# Meeting an Open Strand Edge and a Greasy Pocket: A Binder for D-aminoacyl-tRNA Deacylase

The target is bacterial D-aminoacyl-tRNA deacylase, an enzyme that removes D-amino acids wrongly attached to tRNA. The site poses a mixed chemical problem. One part is a strand, His136 to Asn143, whose backbone can pair with a binder strand. Another is a nonpolar patch formed by Ala91, Val93, Pro99 and Phe101. Charged residues, among them Glu18, Arg98 and Arg138, lie around both.

Target sequence: MKVVLQRVSQASVDVVNELGDLDPTFDLQQIGPGFLLLVGVTDEDGDDEIAWLAHKILRLRVFEDEQGKMNRSIQDIGGEILSVSQFTLFADVRKGNRPSFVGAGKPEHADIMWIKFNEALRSGGVAVREGRFGAHMRVGLVNDGPVTIVIDTADRH

The starting design is an 84-residue minibinder. Its first strand pairs with the target strand, its first helix covers the nonpolar patch, and its fifth strand adds contacts near Thr88.

Starting design: GKKEEITLELPNTPEDREFLEPVFQEAYDKAEKAYKEGKLDKVVVEKTNKKGNKAEAVVTKEGLTLFFNSFPIFEASAKQLFNN

Predicted structure:
């Protein structure tokens, strides 16, 4: 399971239809200070990956304290998360294979794991807004920093 | 600077995948050939679909970046692509 985490002062997401118009069935989702997450899921991802990743994100000290030092977590500042699924994060580039998006999880599995991941973040007391799984999306954001962090559960020890 | 608002388009539909995968694969095939010959400098593959969306794959000695409507949606290092 992989996340591209962007610290933001604000972010929003809309869904766009085939004609490039906003999809009226999706209400605009917006956050203030917090994280934009681009989330990728593989077929091998399950509850262990979700628990580890959610805990890591919730405790990540990337917000400044009163002395200007990064000692505060998203929990400490009462920040918000905008979570957006993105299958391209798990392109298969393994040696000897033609590159493909086969490394991304099956849509049904990835959808379920992404929802569980968002609930794991919420259980840490953080508000989470969601994009639409499998949709063409338009995301707006204002960088805070910038602070960009890539977290991959395959790299955990 | 850092107060600039950014807008991203993120492809996630089955149609988006069908559009992006050939661009990715063609760029890799061309770059792998050049890499094996010791001649990899820069490979660019670009396609536009009938909806006007643009996919671009750029491969250098440093790695591959895949773009959708000028926004990077995937990156891999040369180590990941070519195993050094």
């Amino acid at each position: 399971m992989k996340v591209v985490l962007q610290r933001v002062s604000q972010a929003s997401v809309d869904v766009v239809n085939e004609l490039g118009d906003l999809d009226p069935t999706f209400d605009l989702q917006q956050i203030g200070p917090g994280f934009l997450l681009l989330v990728g899921v593989t077929d091998e991802d399950g509850d262990d990956e979700i628990a580890w990743l959610a805990h890591k994100i919730l405790r990540l000290r990337v917000f400044e304290d009163e002395q200007g030092k990064m000692n505060r977590s998203i929990q400490d500042i009462g920040g918000e998360i905008l979570s957006v699924s993105q299958f391209t994060l798990f392109a298969d580039v393994r040696k000897g294979n033609r590159p493909s998006f086969v490394g991304a999880g099956k849509p049904e599995h990835a959808d379920i794991m992404w929802i569980k991941f968002n609930e794991a973040l919420r259980s840490g007391g953080v508000a989470v807004r969601e994009g639409r799984f499998g949709a063409h999306m338009r995301v707006g954001l204002v960088n805070d920093g910038p602070v960009t962090i890539v977290i991959d559960t395959a790299d955990r020890h | 600077g850092k107060k600039e608002e950014i807008t991203l388009e993120l492809p996630n539909t089955p149609e988006d995948r069908e559009f992006l995968e050939p661009v990715f694969q063609e760029a890799y095939d061309k770059a792998e050939k050049a890499y094996k010959e010791g001649k990899l400098d820069k490979v660019v593959v670009e396609k536009t679909n009938k909806k006007g969306n643009k996919a671009e794959a750029v491969v250098t000695k440093e790695g591959l970046t895949l773009f959708f409507n000028s926004f990077p949606i995937f990156e891999a290092s040369a180590k990941q692509l070519f195993n050094n």

Structures and outcomes alike are model predictions, and experiments might show something different.

## Thr7 to Ile, Gln80 to Glu, Asn83 to Asp

Binder Thr7, on the first strand, lay against target Arg138. Gln80, on the second helix, grazed Val93, and Asn83, in the final loop, grazed Lys95. Classification of this variant: predicted affinity-neutral, so the starting design remained the best so far. Ile7 still met Arg138 and Glu80 still grazed Val93, while Asp83 held no steady contact. The likely reason is that little changed at the interface.

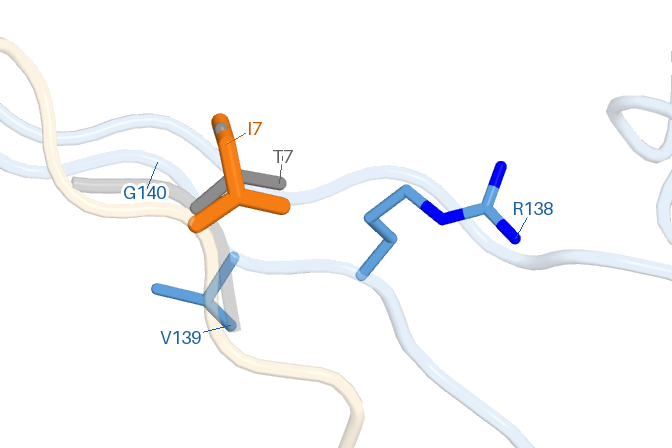
Close-up of Thr7 to Ile beside target Arg138, Val139 and Gly140, with the old side chain in gray, the new one in orange and the target's residues in blue. Each close-up shows one of several predicted models, with close polar atoms joined by dashes; the text goes by what most predictions agree on, which may be fewer bonds.

## Asn12 to Asp, Arg17 to Lys, Glu21 to Lys

The side chain of binder Asn12, in the loop after the first strand, hydrogen-bonded to the target backbone at Ser85 and Phe87, and to Gln86. On the first helix, Arg17 lay on Phe87 and Phe101, and Glu21 on Ser100 and Phe101. Given these substitutions, the model would expect binding that is greatly diminished; none was kept. It found no trustworthy placement for the complex, so new contacts cannot be read. Asp12 brings a charge to a site served by a neutral amide, and Lys21 reverses a charge; either may have contributed.

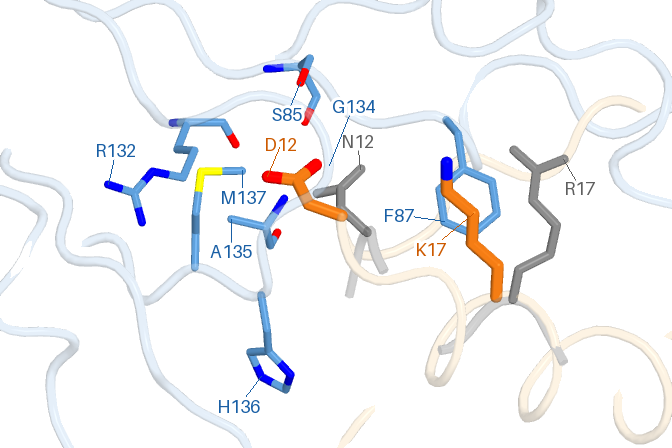
Asn12 to Asp and Arg17 to Lys, laid onto the earlier design's pose, near target Ser85, Phe87, Arg132 and Gly134 to Met137.

## Glu5 to Gln, Leu20 to Tyr, Lys51 to Tyr

Binder Glu5, just before the first strand, touched target Val142. Leu20, on the first helix, met Phe101, and Lys51, in a loop, met Glu18. Versus the starting design, this variant was predicted to bind better, and all three substitutions were carried forward. Gln5 and Tyr20 kept their partners, while Tyr51 reached Leu19 as well as Glu18. An aromatic ring at 20 plausibly suits Phe101, though the three effects cannot be separated.

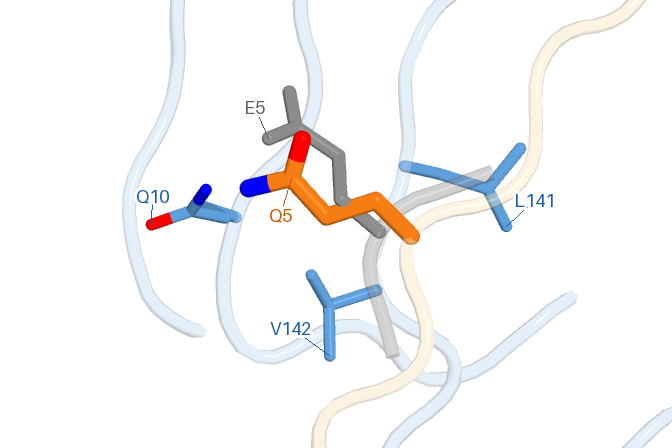
Close-up of Glu5 to Gln beside target Gln10, Leu141 and Val142.

## Leu10 to Val, Pro14 to Arg, Asp29 to Leu

Binder Leu10, on the first strand, touched target Val84, Met137 and Val139, and its backbone paired with Met137. On the first helix, Pro14 brushed Gly134 and Asp29 formed a salt bridge with Arg98. The short version: likely better binding than the best design so far, and all three substitutions were carried forward. Val10 kept the backbone pairing and touched Val84, Gln86 and Met137, but Arg14 and Leu29 held no steady contact. The contacts do not explain the gain, since a salt bridge was lost.

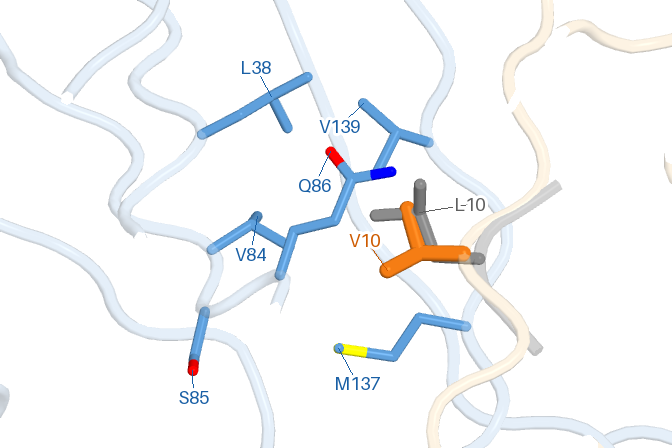
Close-up of Leu10 to Val among target Leu38, Val84, Ser85, Gln86, Met137 and Val139.

## Gln5 to Met, Tyr51 to Phe, Phe74 to Leu

Binder Gln5 lightly touched target Gln10 and Gly140 to Val142. Tyr51 met Glu18 and Leu19, and Phe74, on the fifth strand, met Ala91 and Phe101. In terms of binding, this variant was predicted to be neither a gain nor a loss, and the best design so far stood. Met5 gripped the same residues more fully, and Phe51 and Leu74 kept their partners. The swaps at 51 and 74 left nonpolar surface in place, which may be why little changed.

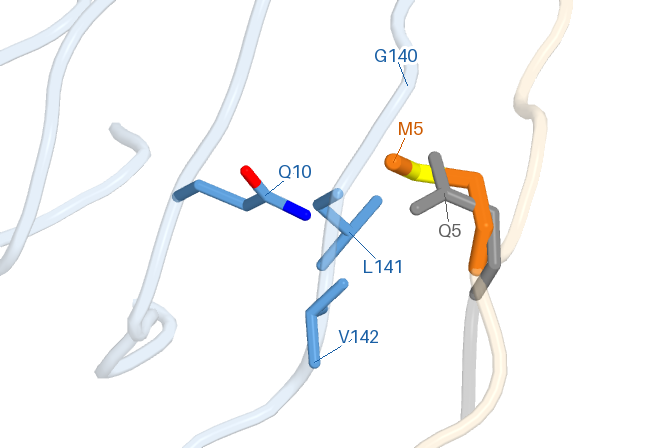
Close-up of Gln5 to Met beside target Gln10, Gly140, Leu141 and Val142.

## Gln5 to Glu, Thr7 to Glu, Val10 to Leu, Gln80 to Lys

Binder Gln5 grazed the target strand around Leu141, Thr7 grazed Val139, and Gln80 grazed Val93. Val10 sat against Val84, Gln86 and Met137. The logged outcome was a binder likely much looser than the best design so far, which stayed unchanged. The model no longer placed the complex with confidence. Glu5 and Leu10 had both been accommodated in the starting design, so the new charges at 7 and 80 are possible contributors, but nothing isolates them.

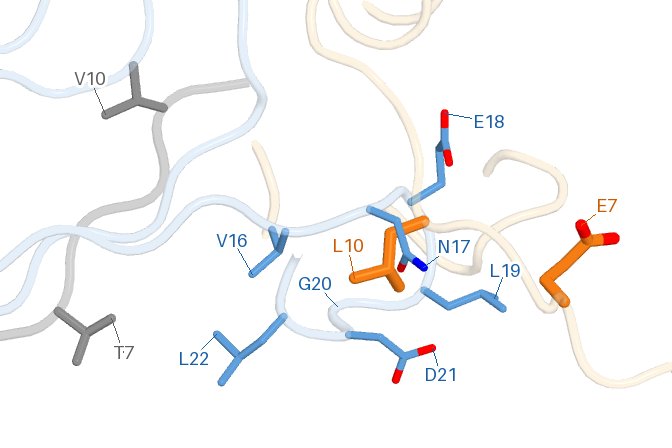
Val10 to Leu and Thr7 to Glu, laid onto the earlier design's pose, with target Val16 to Leu22.

## Leu8 to Tyr, Asn12 to Gly, Ile73 to Asp

Binder Leu8, on the first strand, paired by backbone with target Val139 and lay on Leu141. Asn12 hydrogen-bonded through its side chain to the Ser85 backbone and paired by backbone with Ala135. Ile73, on the fifth strand, made a backbone hydrogen bond to Thr88. This variant was classified as strongly affinity-reducing, by prediction, and was set aside. No dependable pose emerged. Gly12 has no side chain with which to bond Ser85, a likely part of the loss.

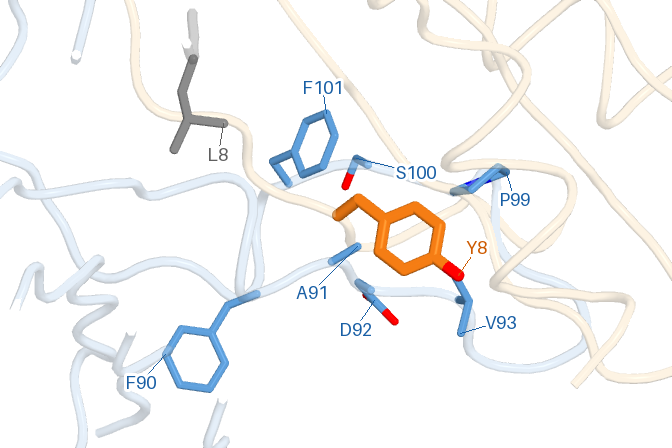
Leu8 to Tyr, laid onto the earlier design's pose, with target Phe90 to Val93 and Pro99 to Phe101.

## Glu21 to Asn, Ile73 to His, Asn84 to Ile

Binder Glu21 touched target Ser100 and Phe101 and hydrogen-bonded through its side chain to the Phe101 backbone. Ile73 held its backbone bond to Thr88, while Asn84, at the chain's end, grazed Val93 to Lys95. Given these substitutions, the model would expect sharply diminished binding, so none was kept. The docked arrangement became uncertain. Asn21 is shorter than Glu and uncharged, and may not replace its contacts.

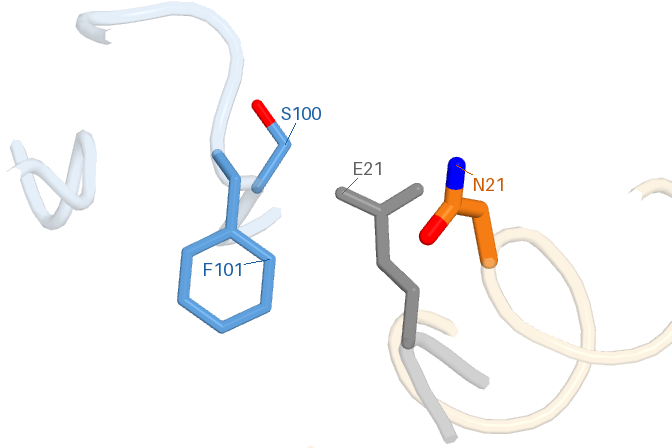
Glu21 to Asn, laid onto the earlier design's pose, beside target Ser100 and Phe101.

## Asn12 to His, Phe24 to His, Ile73 to Gln

Binder Asn12 bonded to Ser85 and Ala135 of the target as before, and Ile73 to Thr88. Phe24, on the first helix, filled the patch of Ala91, Pro99, Ser100 and Phe101. Versus the best design so far, this variant was predicted to bind far worse, and the best was unchanged. Again the model could not settle on a binding arrangement. His24 is more polar than Phe, a plausible mismatch for a largely nonpolar patch.

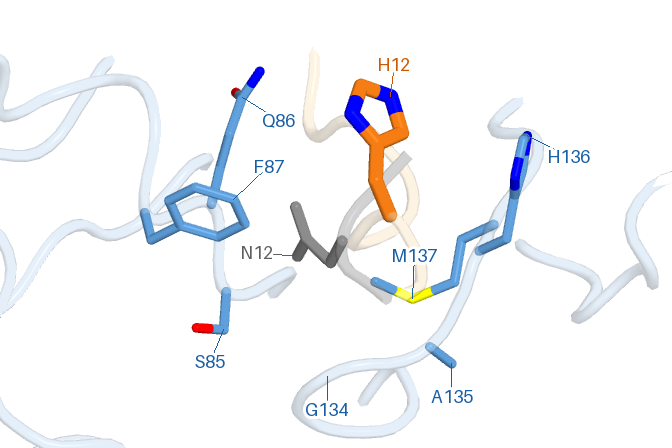
Asn12 to His, laid onto the earlier design's pose, near target Ser85 to Phe87 and Gly134 to Met137.

## Gln5 to Met, Glu9 to Gln, Pro11 to Ala

Binder Glu9, on the first strand, hydrogen-bonded to target His136 and formed a salt bridge with Arg138. Pro11 lay on His136, and Gln5 grazed the strand near Val142. The short version: likely worse binding, though not drastically so, and no substitution was kept. Met5 gained fuller contact with Gly140 to Val142, and Gln9 kept its bond to His136. Ala11 made only slight contacts. Being neutral, Gln9 could not form the salt bridge, which may explain part of the loss.

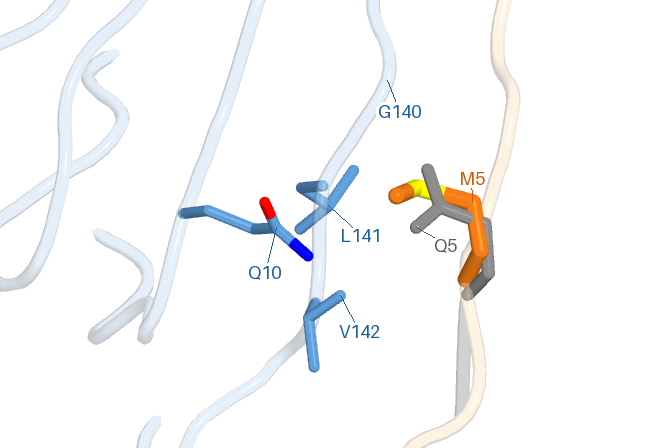
Close-up of Gln5 to Met beside target Gln10, Gly140, Leu141 and Val142.

## Ile6 to Val, Thr7 to Ile, Ser70 to Gly, Asn83 to Asp

Binder Ile6, on the first strand, paired by backbone with target Leu141 and lay against it. Thr7 grazed Val139, while Ser70 and Asn83, both in loops, held no steady contact. In terms of binding, this variant was predicted to be an improvement over the best design so far, and all four substitutions were carried forward. The edited positions kept essentially the same contacts. Elsewhere, Thr13 paired with Gly134, Tyr28 reached Val93 and Ile73 bonded to Gln86. Why these followed is not clear from the contacts.

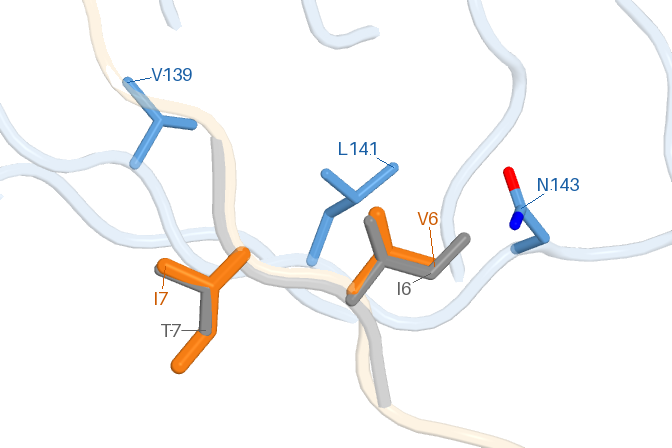
Close-up of Ile6 to Val and Thr7 to Ile beside target Val139, Leu141 and Asn143.

## Gln5 to Ile, Ile7 to Leu, Arg17 to Trp

Binder Gln5 touched target Val142, Ile7 grazed Val139, and Arg17 lay on Phe87 and Ala104. The logged outcome was a binder likely far looser than the best design so far, which was retained. Trp17 met Phe87 and Phe101, while Ile5 and Leu7 made only light contacts. Thr13 lost its pairing with Gly134, and Tyr28 lost Val93. Those losses fit the direction of the result, but hardly account for its size.

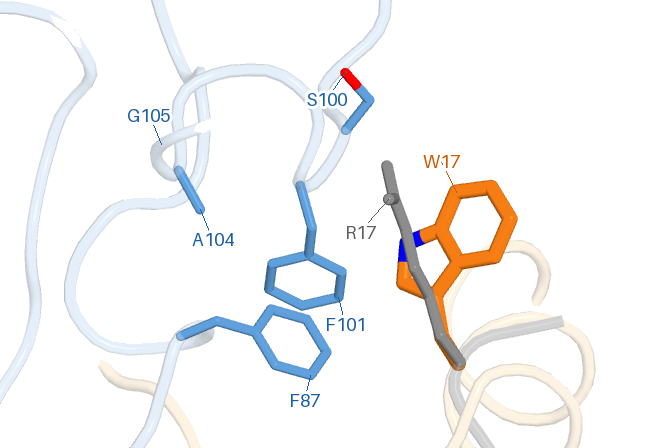
Close-up of Arg17 to Trp near target Phe87, Ser100, Phe101, Ala104 and Gly105.

## Gln5 to Glu, Pro11 to Ser, Asn12 to Met

Binder Gln5 touched target Val142, Pro11 lay on His136, and Asn12 kept its bonds to Ser85 and Ala135. This variant was classified as strongly affinity-reducing, again by prediction, and nothing was carried forward. The complex had no reliable modelled position. The nonpolar side chain of Met12 is poorly suited to replace Asn's hydrogen bond to the Ser85 backbone, a likely contributor.

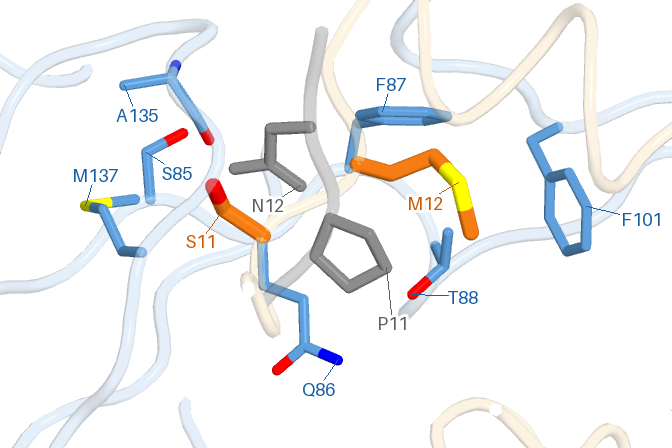
Asn12 to Met and Pro11 to Ser, laid onto the earlier design's pose, near target Ser85 to Thr88, Phe101, Ala135 and Met137.

## Val10 to Leu, Glu21 to Lys, Phe68 to His

Binder Val10 sat on target Val84, Gln86 and Met137. Glu21 touched Ser100 and bonded to the Phe101 backbone, and Phe68, on the fourth strand, met His136. Given these substitutions, the model would expect greatly diminished binding, and the best design so far stood. Leu10 kept its backbone pairing but exchanged Val84 for Val139, and His68 still met His136. Lys21 kept only Phe101. Its reversed charge may have cost the hydrogen bond.

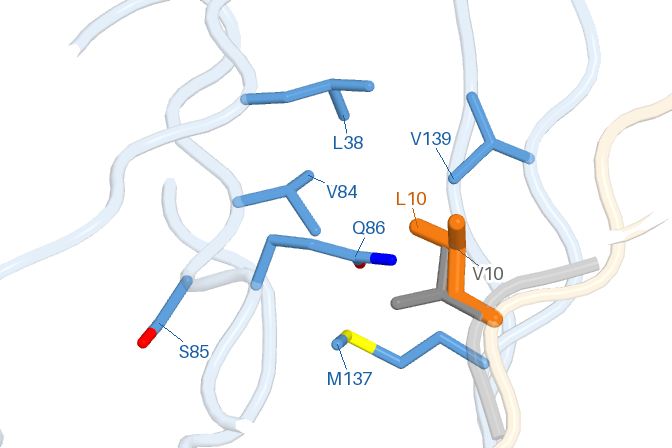
Close-up of Val10 to Leu among target Leu38, Val84, Ser85, Gln86, Met137 and Val139.

## Glu9 to Asp, Glu21 to Leu, Leu29 to Ala

Binder Glu9 engaged target His136 and Arg138, Glu21 engaged Ser100 and Phe101, and Leu29 had no steady partner. Versus the best design so far, this variant was predicted to bind far worse, and it was not adopted. No credible pose was obtained. Asp9 keeps the charge on a shorter side chain, and Leu21 cannot make Glu's hydrogen bond; either could matter.

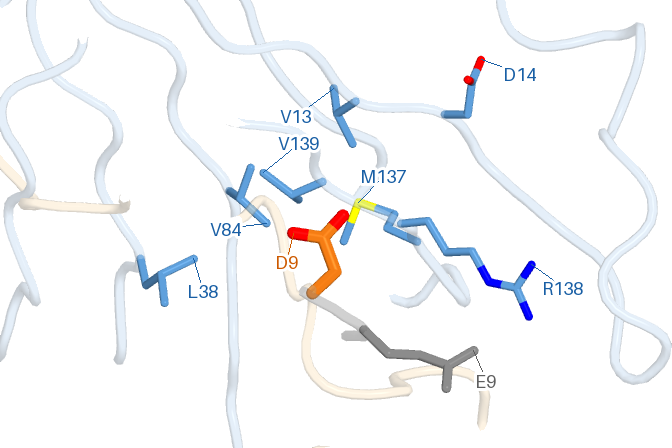
Glu9 to Asp, laid onto the earlier design's pose, near target Val13, Asp14, Leu38, Val84 and Met137 to Val139.

## The best design overall

The best design overall was the variant that introduced Val6, Ile7, Gly70 and Asp83, on top of Gln5, Val10, Arg14, Tyr20, Leu29 and Tyr51 from earlier variants. It was predicted to bind far better than the starting design.

Final design: GKKEQVILEVPNTREDREFYEPVFQEAYLKAEKAYKEGKLDKVVVEKTNKYGNKAEAVVTKEGLTLFFNGFPIFEASAKQLFDN

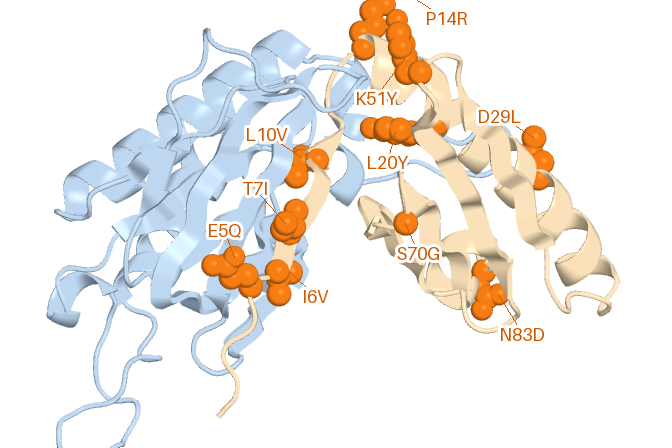
The whole final complex, with the target in pale blue, the binder in pale orange and the side chains that differ from the start shown as orange spheres.

## What this target wants from a binder

The predictions favor a first strand that pairs by backbone with target Met137, Val139 and Leu141, using nonpolar side chains at binder positions 6, 8 and 10. Val10 belongs to the best design, and both variants that restored Leu10 fared far worse, though always with other changes.

Position 9 favors Glu, which can meet both His136 and Arg138; variants with Gln or Asp there lost ground. Position 12 favors Asn: Asp, Gly, His and Met all appeared in much weaker variants. Pro11 is also best left alone, on thinner evidence.

On the first helix, the predictions favor aromatic residues at 20 and 24 facing the patch around Phe101, Glu at 21 and Arg at 17. Ile73 seems worth keeping, since Asp, His and Gln each accompanied a large loss. Position 51 accepts Tyr or Phe, and 74 accepts Phe or Leu.

More contact at position 5 is not a dependable goal: Met touched more of the target without a predicted gain. The main things to avoid are changed charges or lost hydrogen-bonding groups at 9, 12 and 21, and polar replacements in the nonpolar patch. Because substitutions were always tested in groups, each preference is a lead to test singly, not a settled rule.